# Designing a minibinder for ribosomal RNA small subunit methyltransferase E

An arginine projects from a helix of ribosomal RNA small subunit methyltransferase E from Eubacteriales, offering a binder both a charged tip and a long stalk to lie against. Lysines lie nearby, and a separate stretch of the site presents a glutamine and two histidines.

Target sequence: MQQVFVNEQPVDGKFNITGQDAHHLTKVVRLRPGERIRVSVADGTNYICEVSDYVDKDLVATIVEGVPSTELPNKIYLFQALPKGDRMETIIEKCVELGAYEIIPVEMKNCIVKLDDKKKKSKVERYQAIAKSAAEQSKRSIIPNIHSVMTFKEAFEYAKEFDVLLLPFESKNGMKDTYDCLSELKAGQSIGVFIGPEGGFAPNEIEMVEDSVKLISLGHRILRTDTAAICSLSMLMLKCEEF

Starting minibinder, 94 residues: GNMSEEAKEKLADKIREIAKTILEKFAKGEDPVDGDTIDEYYEEFPDSEIMGEFLRAAVGIDYKYKRGKEPLTKEEFVEEIKEAAKFALEQVAQ

Folding the sequences together gives this model.
Amino acid sequence: MQQVFVNEQPVDGKFNITGQDAHHLTKVVRLRPGERIRVSVADGTNYICEVSDYVDKDLVATIVEGVPSTELPNKIYLFQALPKGDRMETIIEKCVELGAYEIIPVEMKNCIVKLDDKKKKSKVERYQAIAKSAAEQSKRSIIPNIHSVMTFKEAFEYAKEFDVLLLPFESKNGMKDTYDCLSELKAGQSIGVFIGPEGGFAPNEIEMVEDSVKLISLGHRILRTDTAAICSLSMLMLKCEEF
Amino acid sequence: GNMSEEAKEKLADKIREIAKTILEKFAKGEDPVDGDTIDEYYEEFPDSEIMGEFLRAAVGIDYKYKRGKEPLTKEEFVEEIKEAAKFALEQVAQ
Repeated sequence: MQQVFVNEQPVDGKFNITGQDAHHLTKVVRLRPGERIRVSVADGTNYICEVSDYVDKDLVATIVEGVPSTELPNKIYLFQALPKGDRMETIIEKCVELGAYEIIPVEMKNCIVKLDDKKKKSKVERYQAIAKSAAEQSKRSIIPNIHSVMTFKEAFEYAKEFDVLLLPFESKNGMKDTYDCLSELKAGQSIGVFIGPEGGFAPNEIEMVEDSVKLISLGHRILRTDTAAICSLSMLMLKCEEF
Repeated sequence: GNMSEEAKEKLADKIREIAKTILEKFAKGEDPVDGDTIDEYYEEFPDSEIMGEFLRAAVGIDYKYKRGKEPLTKEEFVEEIKEAAKFALEQVAQ
């Protein structure tokens, strides 16, 4: 079953699907009246719809029934240090599959890449397109937002009102700290997780946030930044699926 | 919209060029939707809704080919790029 994401609420029980999505469904997939599609609204509401009409280049879909969301009960925000190469694409793909709510690219002191404002904007456009494709492939009920690039300080100011802040780094009690944080999670809490660059967090970055975050361990081996992000989202997703 | 005929022709020419480049790279076994190249296209046309929508479609088609659970065939990749370009060119002409 094909899926489409729309920004607008239905009118009289119908959606008007436009643009490249409508073109793809009509000219490539070649949907016929009576065939069913999944329509996901930006607020996370989902419907099974039936193709009912074509108006000019648009596809009209009539609601058959509402269906449950695939979203986790917790909003998980991934604060991802800008990685080297094309690793950001892999991080987005996998963390969208795992249920990330928003992904925030972050400039940190030890990031290898340096981007000017023009490049930041172009990369976020492409990252957002990847997030859309991953959301479609994984049947998410929303498209996770890729935020504009933040500095580390901006990321902390954005995150400090969240219910839970996690930062994989050196932790006092090793994996016990990780298990304790997971065991204390509750449905509905907002969760931020900070993932450092290849060169790790700088001491002044740790000092800035250490009184607000829970430092956790991801085990005894050195994990690359993309592995750390995926591991962190996986363990959070598994816990949040219990609720 | 209110684009001049010169601006429409420039945009249309670039869409044709991009689609041709994607398909030529694909035929050679090269990365047809290379991230750095896509970033440059976004930078060249930062305010074009039509170009933005076309580029998002191309990224999505490439994603389905490389990483889809039911990946596109080579023939389907080519068809989808051509159809995305055709739609974008129709939008320019309006």

Every structure and binding effect described here is computed, and none is measured. Each trial mutates the current lead, which at first is the starting design.

1. What happens with Arg56Leu/Ala84Gln, given that binder Arg56 forms a salt bridge with target Glu125 and the backbone of binder Ala84 hydrogen-bonds to target Gln20? The result is a large predicted loss. The leucine touches target Ala129 and Lys132 but cannot pair with a charge. The glutamine bonds to Gln20, while binder Glu53 and Ala57 stop packing there. Either the missing bridge or crowding around Gln20 could be responsible.

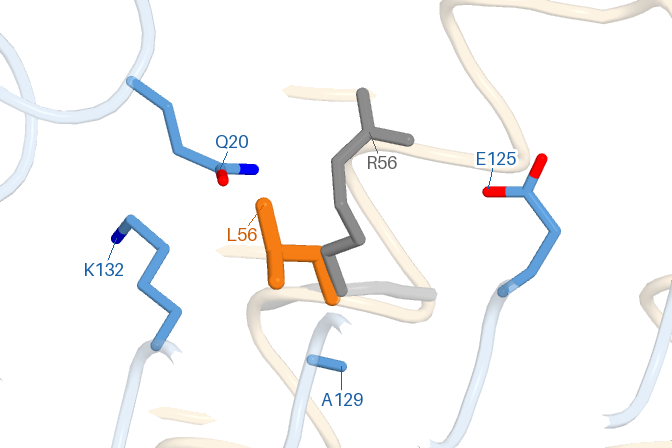
Arg56Leu is shown near target Glu125, Ala129 and Lys132, with the old side chain gray, the new one orange and target residues blue. Only one of the repeated predictions is pictured each time, with dashes for its possible hydrogen bonds; some don't hold up in repeat predictions, and the text doesn't count them.

2. Binder Glu43 pairs with target Lys119 and bonds to Ser122, while binder Glu53 bonds to the backbone of target Gln20. How does Glu43His/Glu53Leu fare? It brings a large predicted loss. The histidine reaches Ser122 through its backbone but makes no salt bridge, and the leucine merely rests against Gln20. The lost polar interactions probably matter, though their shares cannot be separated.

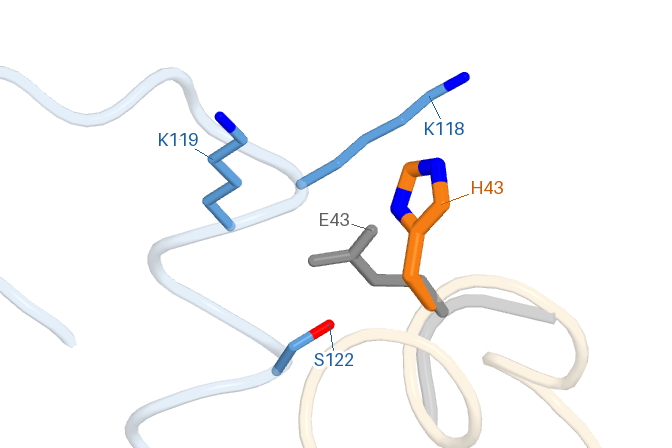
Glu43His is shown with target Lys118, Lys119 and Ser122.

3. What does Asp13Leu/Asp39Gln do, when binder Asp13 has no lasting target contact and Asp39 bridges target Lys123 and Arg126? A large predicted loss follows. The glutamine hydrogen-bonds to Lys123, but both salt bridges go, as does the backbone bond from binder Gly35 to Arg126. A neutral amide seems a poor substitute for an acid between two positive charges.

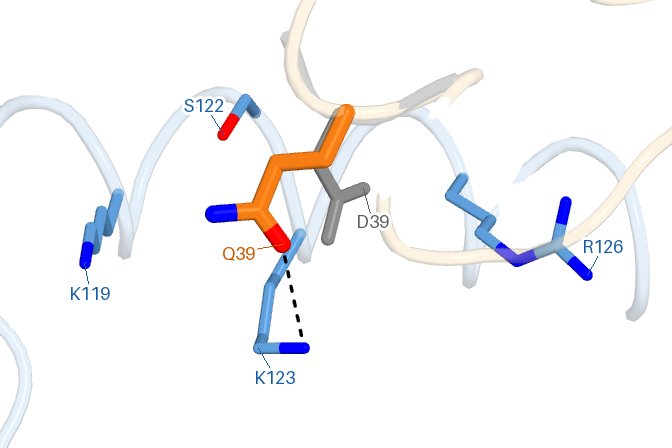
Asp39Gln is shown with target Ser122, Lys123 and Arg126.

4. Binder Asp39 and Glu43 both face the target's basic helix. What comes of Asp39Trp/Glu43Thr? The predicted loss is large. The tryptophan only grazes target Ser122, and the threonine only grazes Lys118. Binder Ile38 and Tyr42 also come away from target Arg126, suggesting that the acids help seat this whole binder helix.

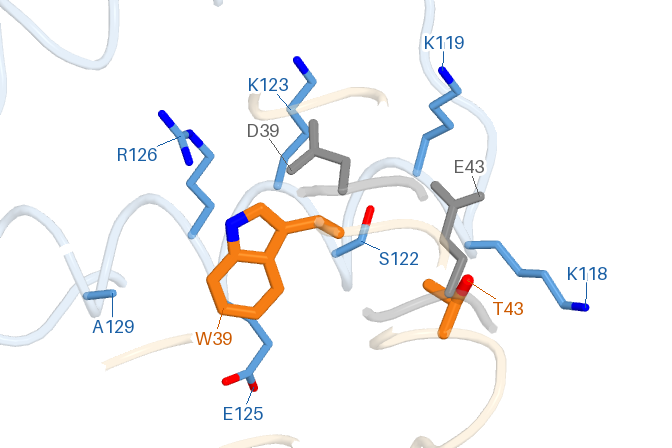
Asp39Trp/Glu43Thr is shown with target Lys118, Lys119, Ser122, Lys123 and Arg126.

5. Binder Tyr63 bonds to target Glu93 and lies against Ile130, Ser133, Ala134 and Gln137, while binder Glu70 just brushes Gln137. What is the effect of Tyr63Phe/Glu70Lys? It gives a predicted gain and becomes the current lead. The phenylalanine keeps the packing without the hydrogen bond, and the lysine has no steady partner. This partly nonpolar patch may prefer a ring with no hydroxyl to bury, although the charge reversal could also contribute.

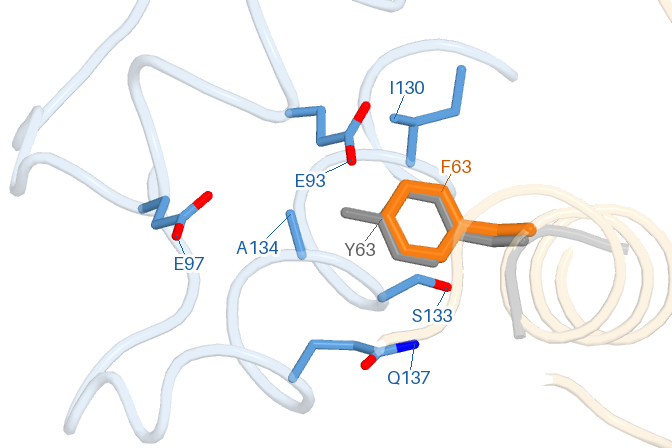
Tyr63Phe is shown with target Glu93, Ile130, Ser133, Ala134 and Gln137.

6. How about Glu53Thr/Glu83Gln/Ala84Thr, where binder Glu53 and Ala84 bond to target Gln20, and binder Glu83 to target His23? This is a predicted loss. The glutamine preserves the His23 bonds, but both threonines scarcely reach Gln20, and binder Glu79 loses its bridge to target Arg30. A looser fit around Gln20 is a plausible cause.

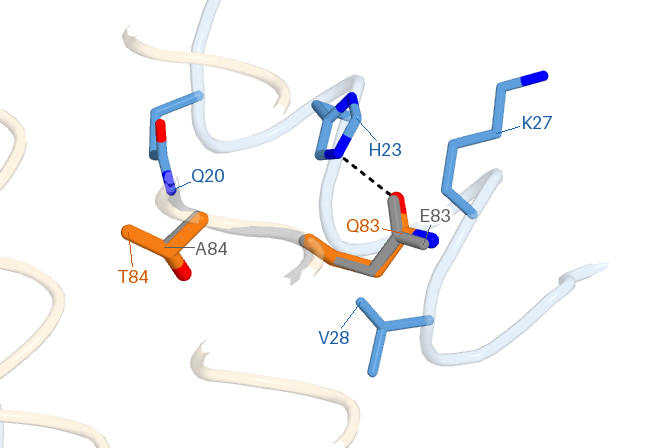
Glu83Gln/Ala84Thr is shown with target Gln20, His23 and Val28.

7. Binder Ala57 rests on target Gln20, Val59 rests on target Ala129, and Gly68 skims target Gln137. Where does Ala57Ser/Val59Ile/Gly68Ala leave the design? Predicted binding is about unchanged, so the current lead stays. The isoleucine adds contact with target Arg126, while the serine eases off Gln20 and binder Phe63 leaves target Ile130. Small effects may be cancelling.

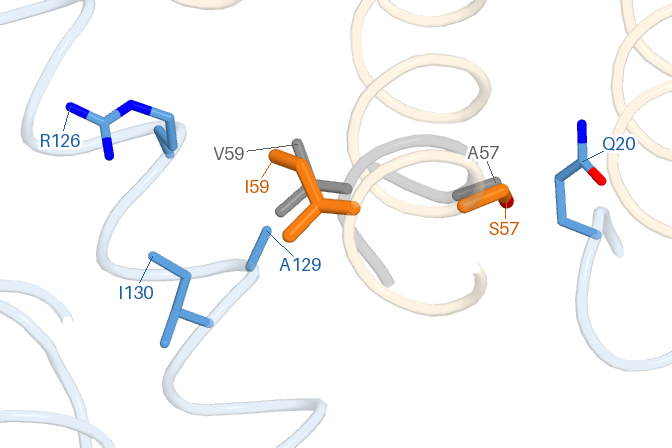
Ala57Ser/Val59Ile is shown with target Gln20, Arg126 and Ala129.

8. What follows from Tyr42Phe/Phe54Gln/Gly68Pro, when binder Tyr42 lies across target Ser122, Glu125 and Arg126, and the other two lightly touch target Gln20 and Gln137, respectively? The design takes a large predicted loss. It cannot be placed reliably on the target, so contacts offer no explanation. Losing a hydrophobic ring or stiffening a loop with proline might disturb the binder's fold.

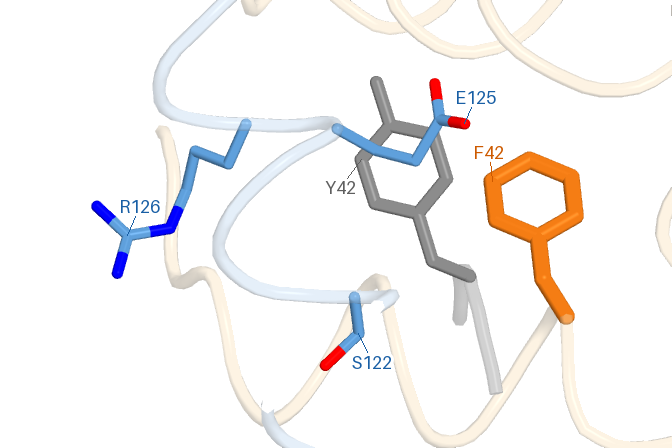
Tyr42Phe is shown with target Ser122, Glu125 and Arg126, with the variant laid onto the earlier design's pose.

9. Binder Phe87 covers target Gly19, Gln20 and His23, Ala57 also meets Gln20, and Gln94 grazes target Lys57. What does Ala57Ser/Phe87Ser/Gln94Tyr yield? It yields a large predicted loss. Binder Ser57 still meets Gln20, Ser87 keeps only His23, and Tyr94 finds no stable contact. Since Ala57Ser appeared in a neutral trial, the short reach of Ser87 is a likelier cause.

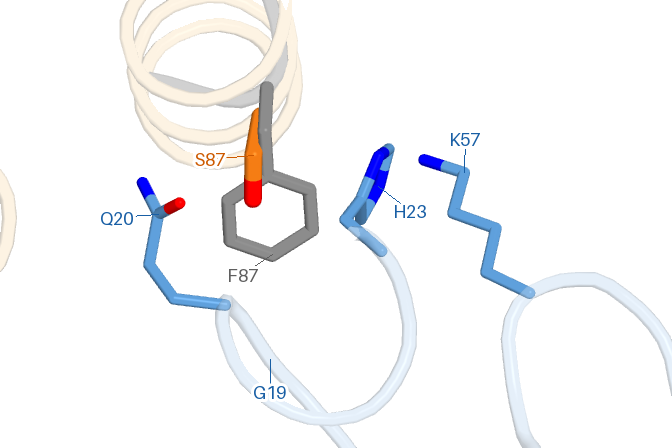
Phe87Ser is shown with target Gly19, Gln20 and His23.

10. What if Tyr42Val/Lys64Arg/Gln94Leu replaces the ring against target Arg126, a lysine bonded to target His24, and the glutamine near target Lys57? The answer is a large predicted loss. The valine touches only target Ser122, the arginine hardly meets His24, and the leucine has no regular partner. Binder Gly35, Ile38 and Asp39 also lose interactions with Arg126, so the ring may help organize that cluster.

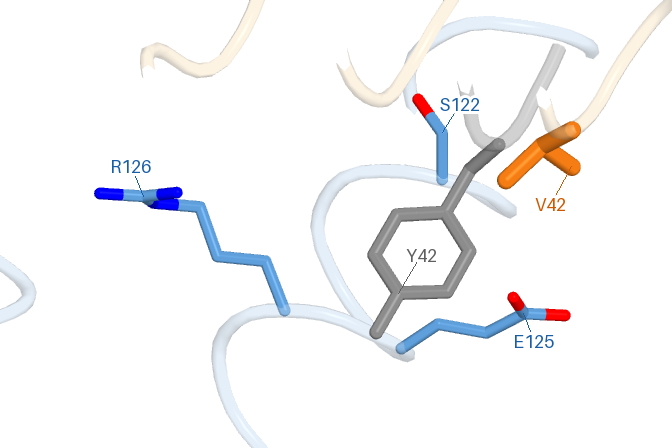
Tyr42Val is shown with target Ser122, Glu125 and Arg126.

11. Binder Glu9 and Ala58 make no persistent target contact, whereas Tyr42 spans target Ser122, Glu125 and Arg126. How does Glu9Arg/Tyr42Phe/Ala58Leu turn out? A predicted gain makes it the current lead. The phenylalanine keeps those neighbors, and the other two positions remain off the interface, so the contacts do not explain the gain. Leucine might improve the binder's internal packing. The result also suggests that the loss in trial 8 involved the mutations accompanying Tyr42Phe.

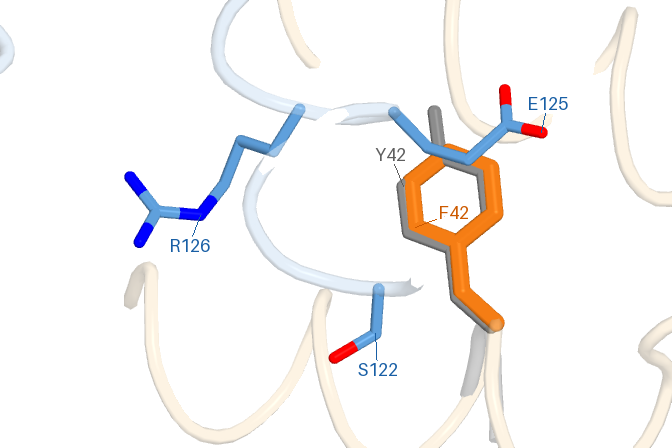
Tyr42Phe is shown beside target Ser122, Glu125 and Arg126.

12. What does Gly68Asn/Phe87Tyr change, with the glycine skimming target Gln137 and the ring covering target Gly19, Gln20 and His23? The prediction holds roughly level, and neither mutation is kept. The tyrosine covers the same residues, apparently with room for its hydroxyl. The asparagine settles against Gln137 as binder Lys69 gives up its packing there, perhaps an even trade.

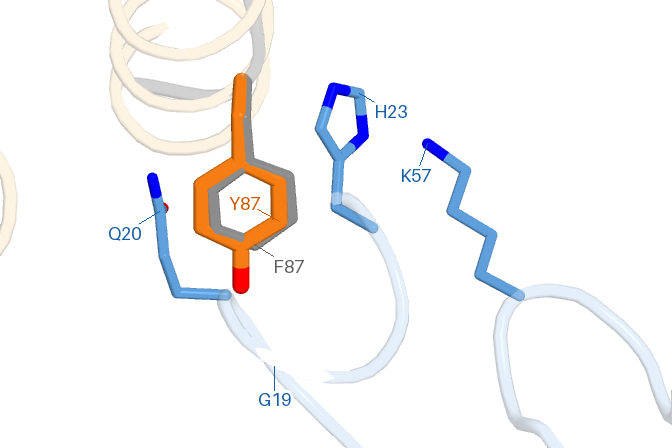
Phe87Tyr is shown with target Gly19, Gln20 and His23.

13. Binder Ile38 and Phe42 both lean on target Arg126. What results from Ile38Gln/Phe42Lys? There is a large predicted loss. The lysine gains a salt bridge with target Glu125 but leaves Arg126, which the glutamine hardly reaches. A new charge pair seemingly cannot replace nonpolar packing against the arginine.

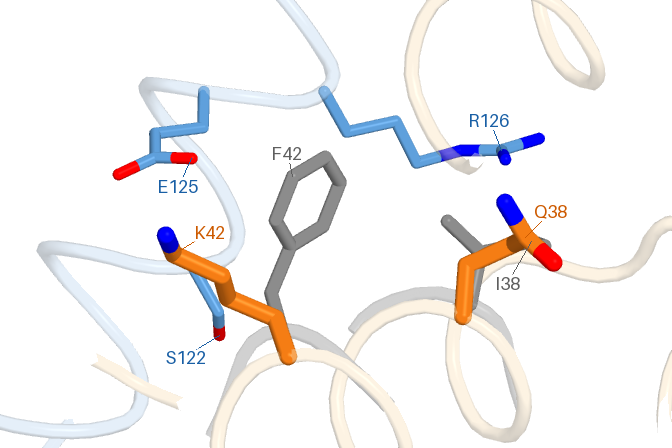
Ile38Gln/Phe42Lys is shown with target Ser122, Glu125 and Arg126.

14. How does the design respond to Gly60Leu/Phe87Met, where the glycine just meets target Ser133 and the ring spans target Gly19, Gln20 and His23? It shows a large predicted loss. The leucine presses on target Lys132 and Ser133, the methionine misses His23, and the binder loses its Lys64 bond to target His24 and its Glu79 bridge to target Arg30. Added bulk at position 60 may shift the binder, though neither mutation is tested alone.

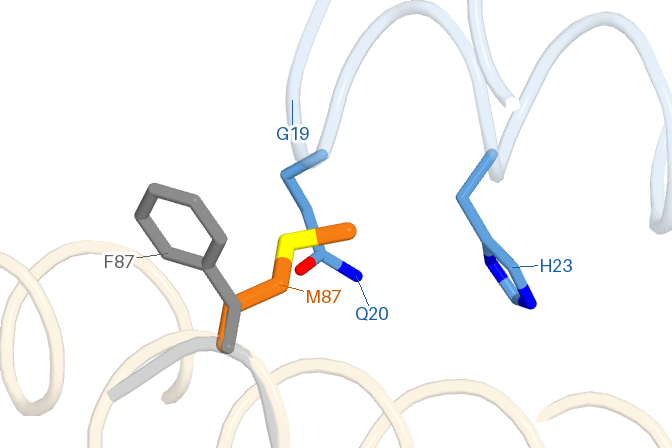
Phe87Met is shown with target Gly19, Gln20 and His23, with the old binder laid onto the new pose.

15. Binder Asp39 bridges target Lys123 and Arg126, Glu40 brushes target Lys119, and Val59 touches target Arg126 and Ala129. What does Asp39Ile/Glu40Ala/Val59Tyr bring? The outcome is a large predicted loss. The tyrosine keeps the valine's partners, but the isoleucine meets only target Ser122 and the alanine has no steady contact. Binder Gly35 and Ile38 let go of Arg126. As in trials 3 and 4, removing negative charge here is the likely problem.

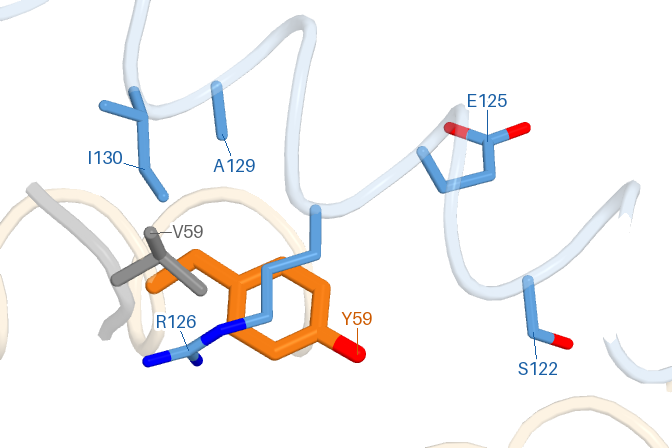
Val59Tyr is shown with target Arg126, Ala129 and Ile130.

16. What about Lys69His/Phe87Gln, when the lysine's backbone bonds to target Gln137 and the ring lies over target Gly19, Gln20 and His23? Predicted binding is much the same, and the current lead is retained. The histidine keeps the backbone bond. The glutamine bonds to the backbones of Gly19 and Gln20, which may offset the missing ring and the lost polar links to target His23, His24 and Arg30.

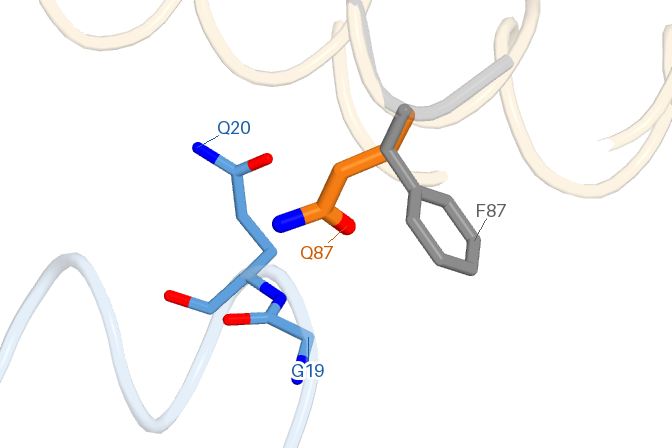
Phe87Gln is shown with target Gly19 and Gln20, with the old binder laid onto the new pose.

The best design overall comes from trial 11. It carries Glu9Arg/Tyr42Phe/Ala58Leu/Tyr63Phe/Glu70Lys, with a confidently modelled interface and a predicted gain over the start.

Final sequence: GNMSEEAKRKLADKIREIAKTILEKFAKGEDPVDGDTIDEYFEEFPDSEIMGEFLRALVGIDFKYKRGKKPLTKEEFVEEIKEAAKFALEQVAQ

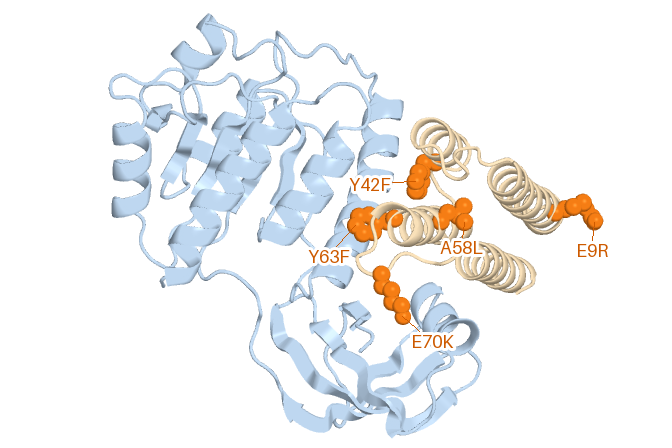
The final complex is shown with the target pale blue, the binder pale orange and the side chains that differ from the start as orange spheres.

The predictions favor a binder that meets target Arg126 with both charge and packing: an acid at binder position 39, a nonpolar side chain at 38 and an aromatic ring at 42. Around these, they favor keeping binder Glu43 opposite target Lys119 and binder Arg56 opposite target Glu125. Phenylalanine suits binder position 63, against target Ile130 and Ala134.

Near target Gln20, the favored arrangement keeps binder Glu53 and a small Ala84. Position 87 appears to accept either a ring or a glutamine that bonds to the target backbone, while designs with serine or methionine there fare poorly.

Because the mutations come in groups, these preferences are inferences. The predictions argue against stripping acids from the face that meets the basic helix, replacing the ring at 42 with valine or lysine, adding bulk at Gly60, or combining a polar residue at 54 with proline at 68.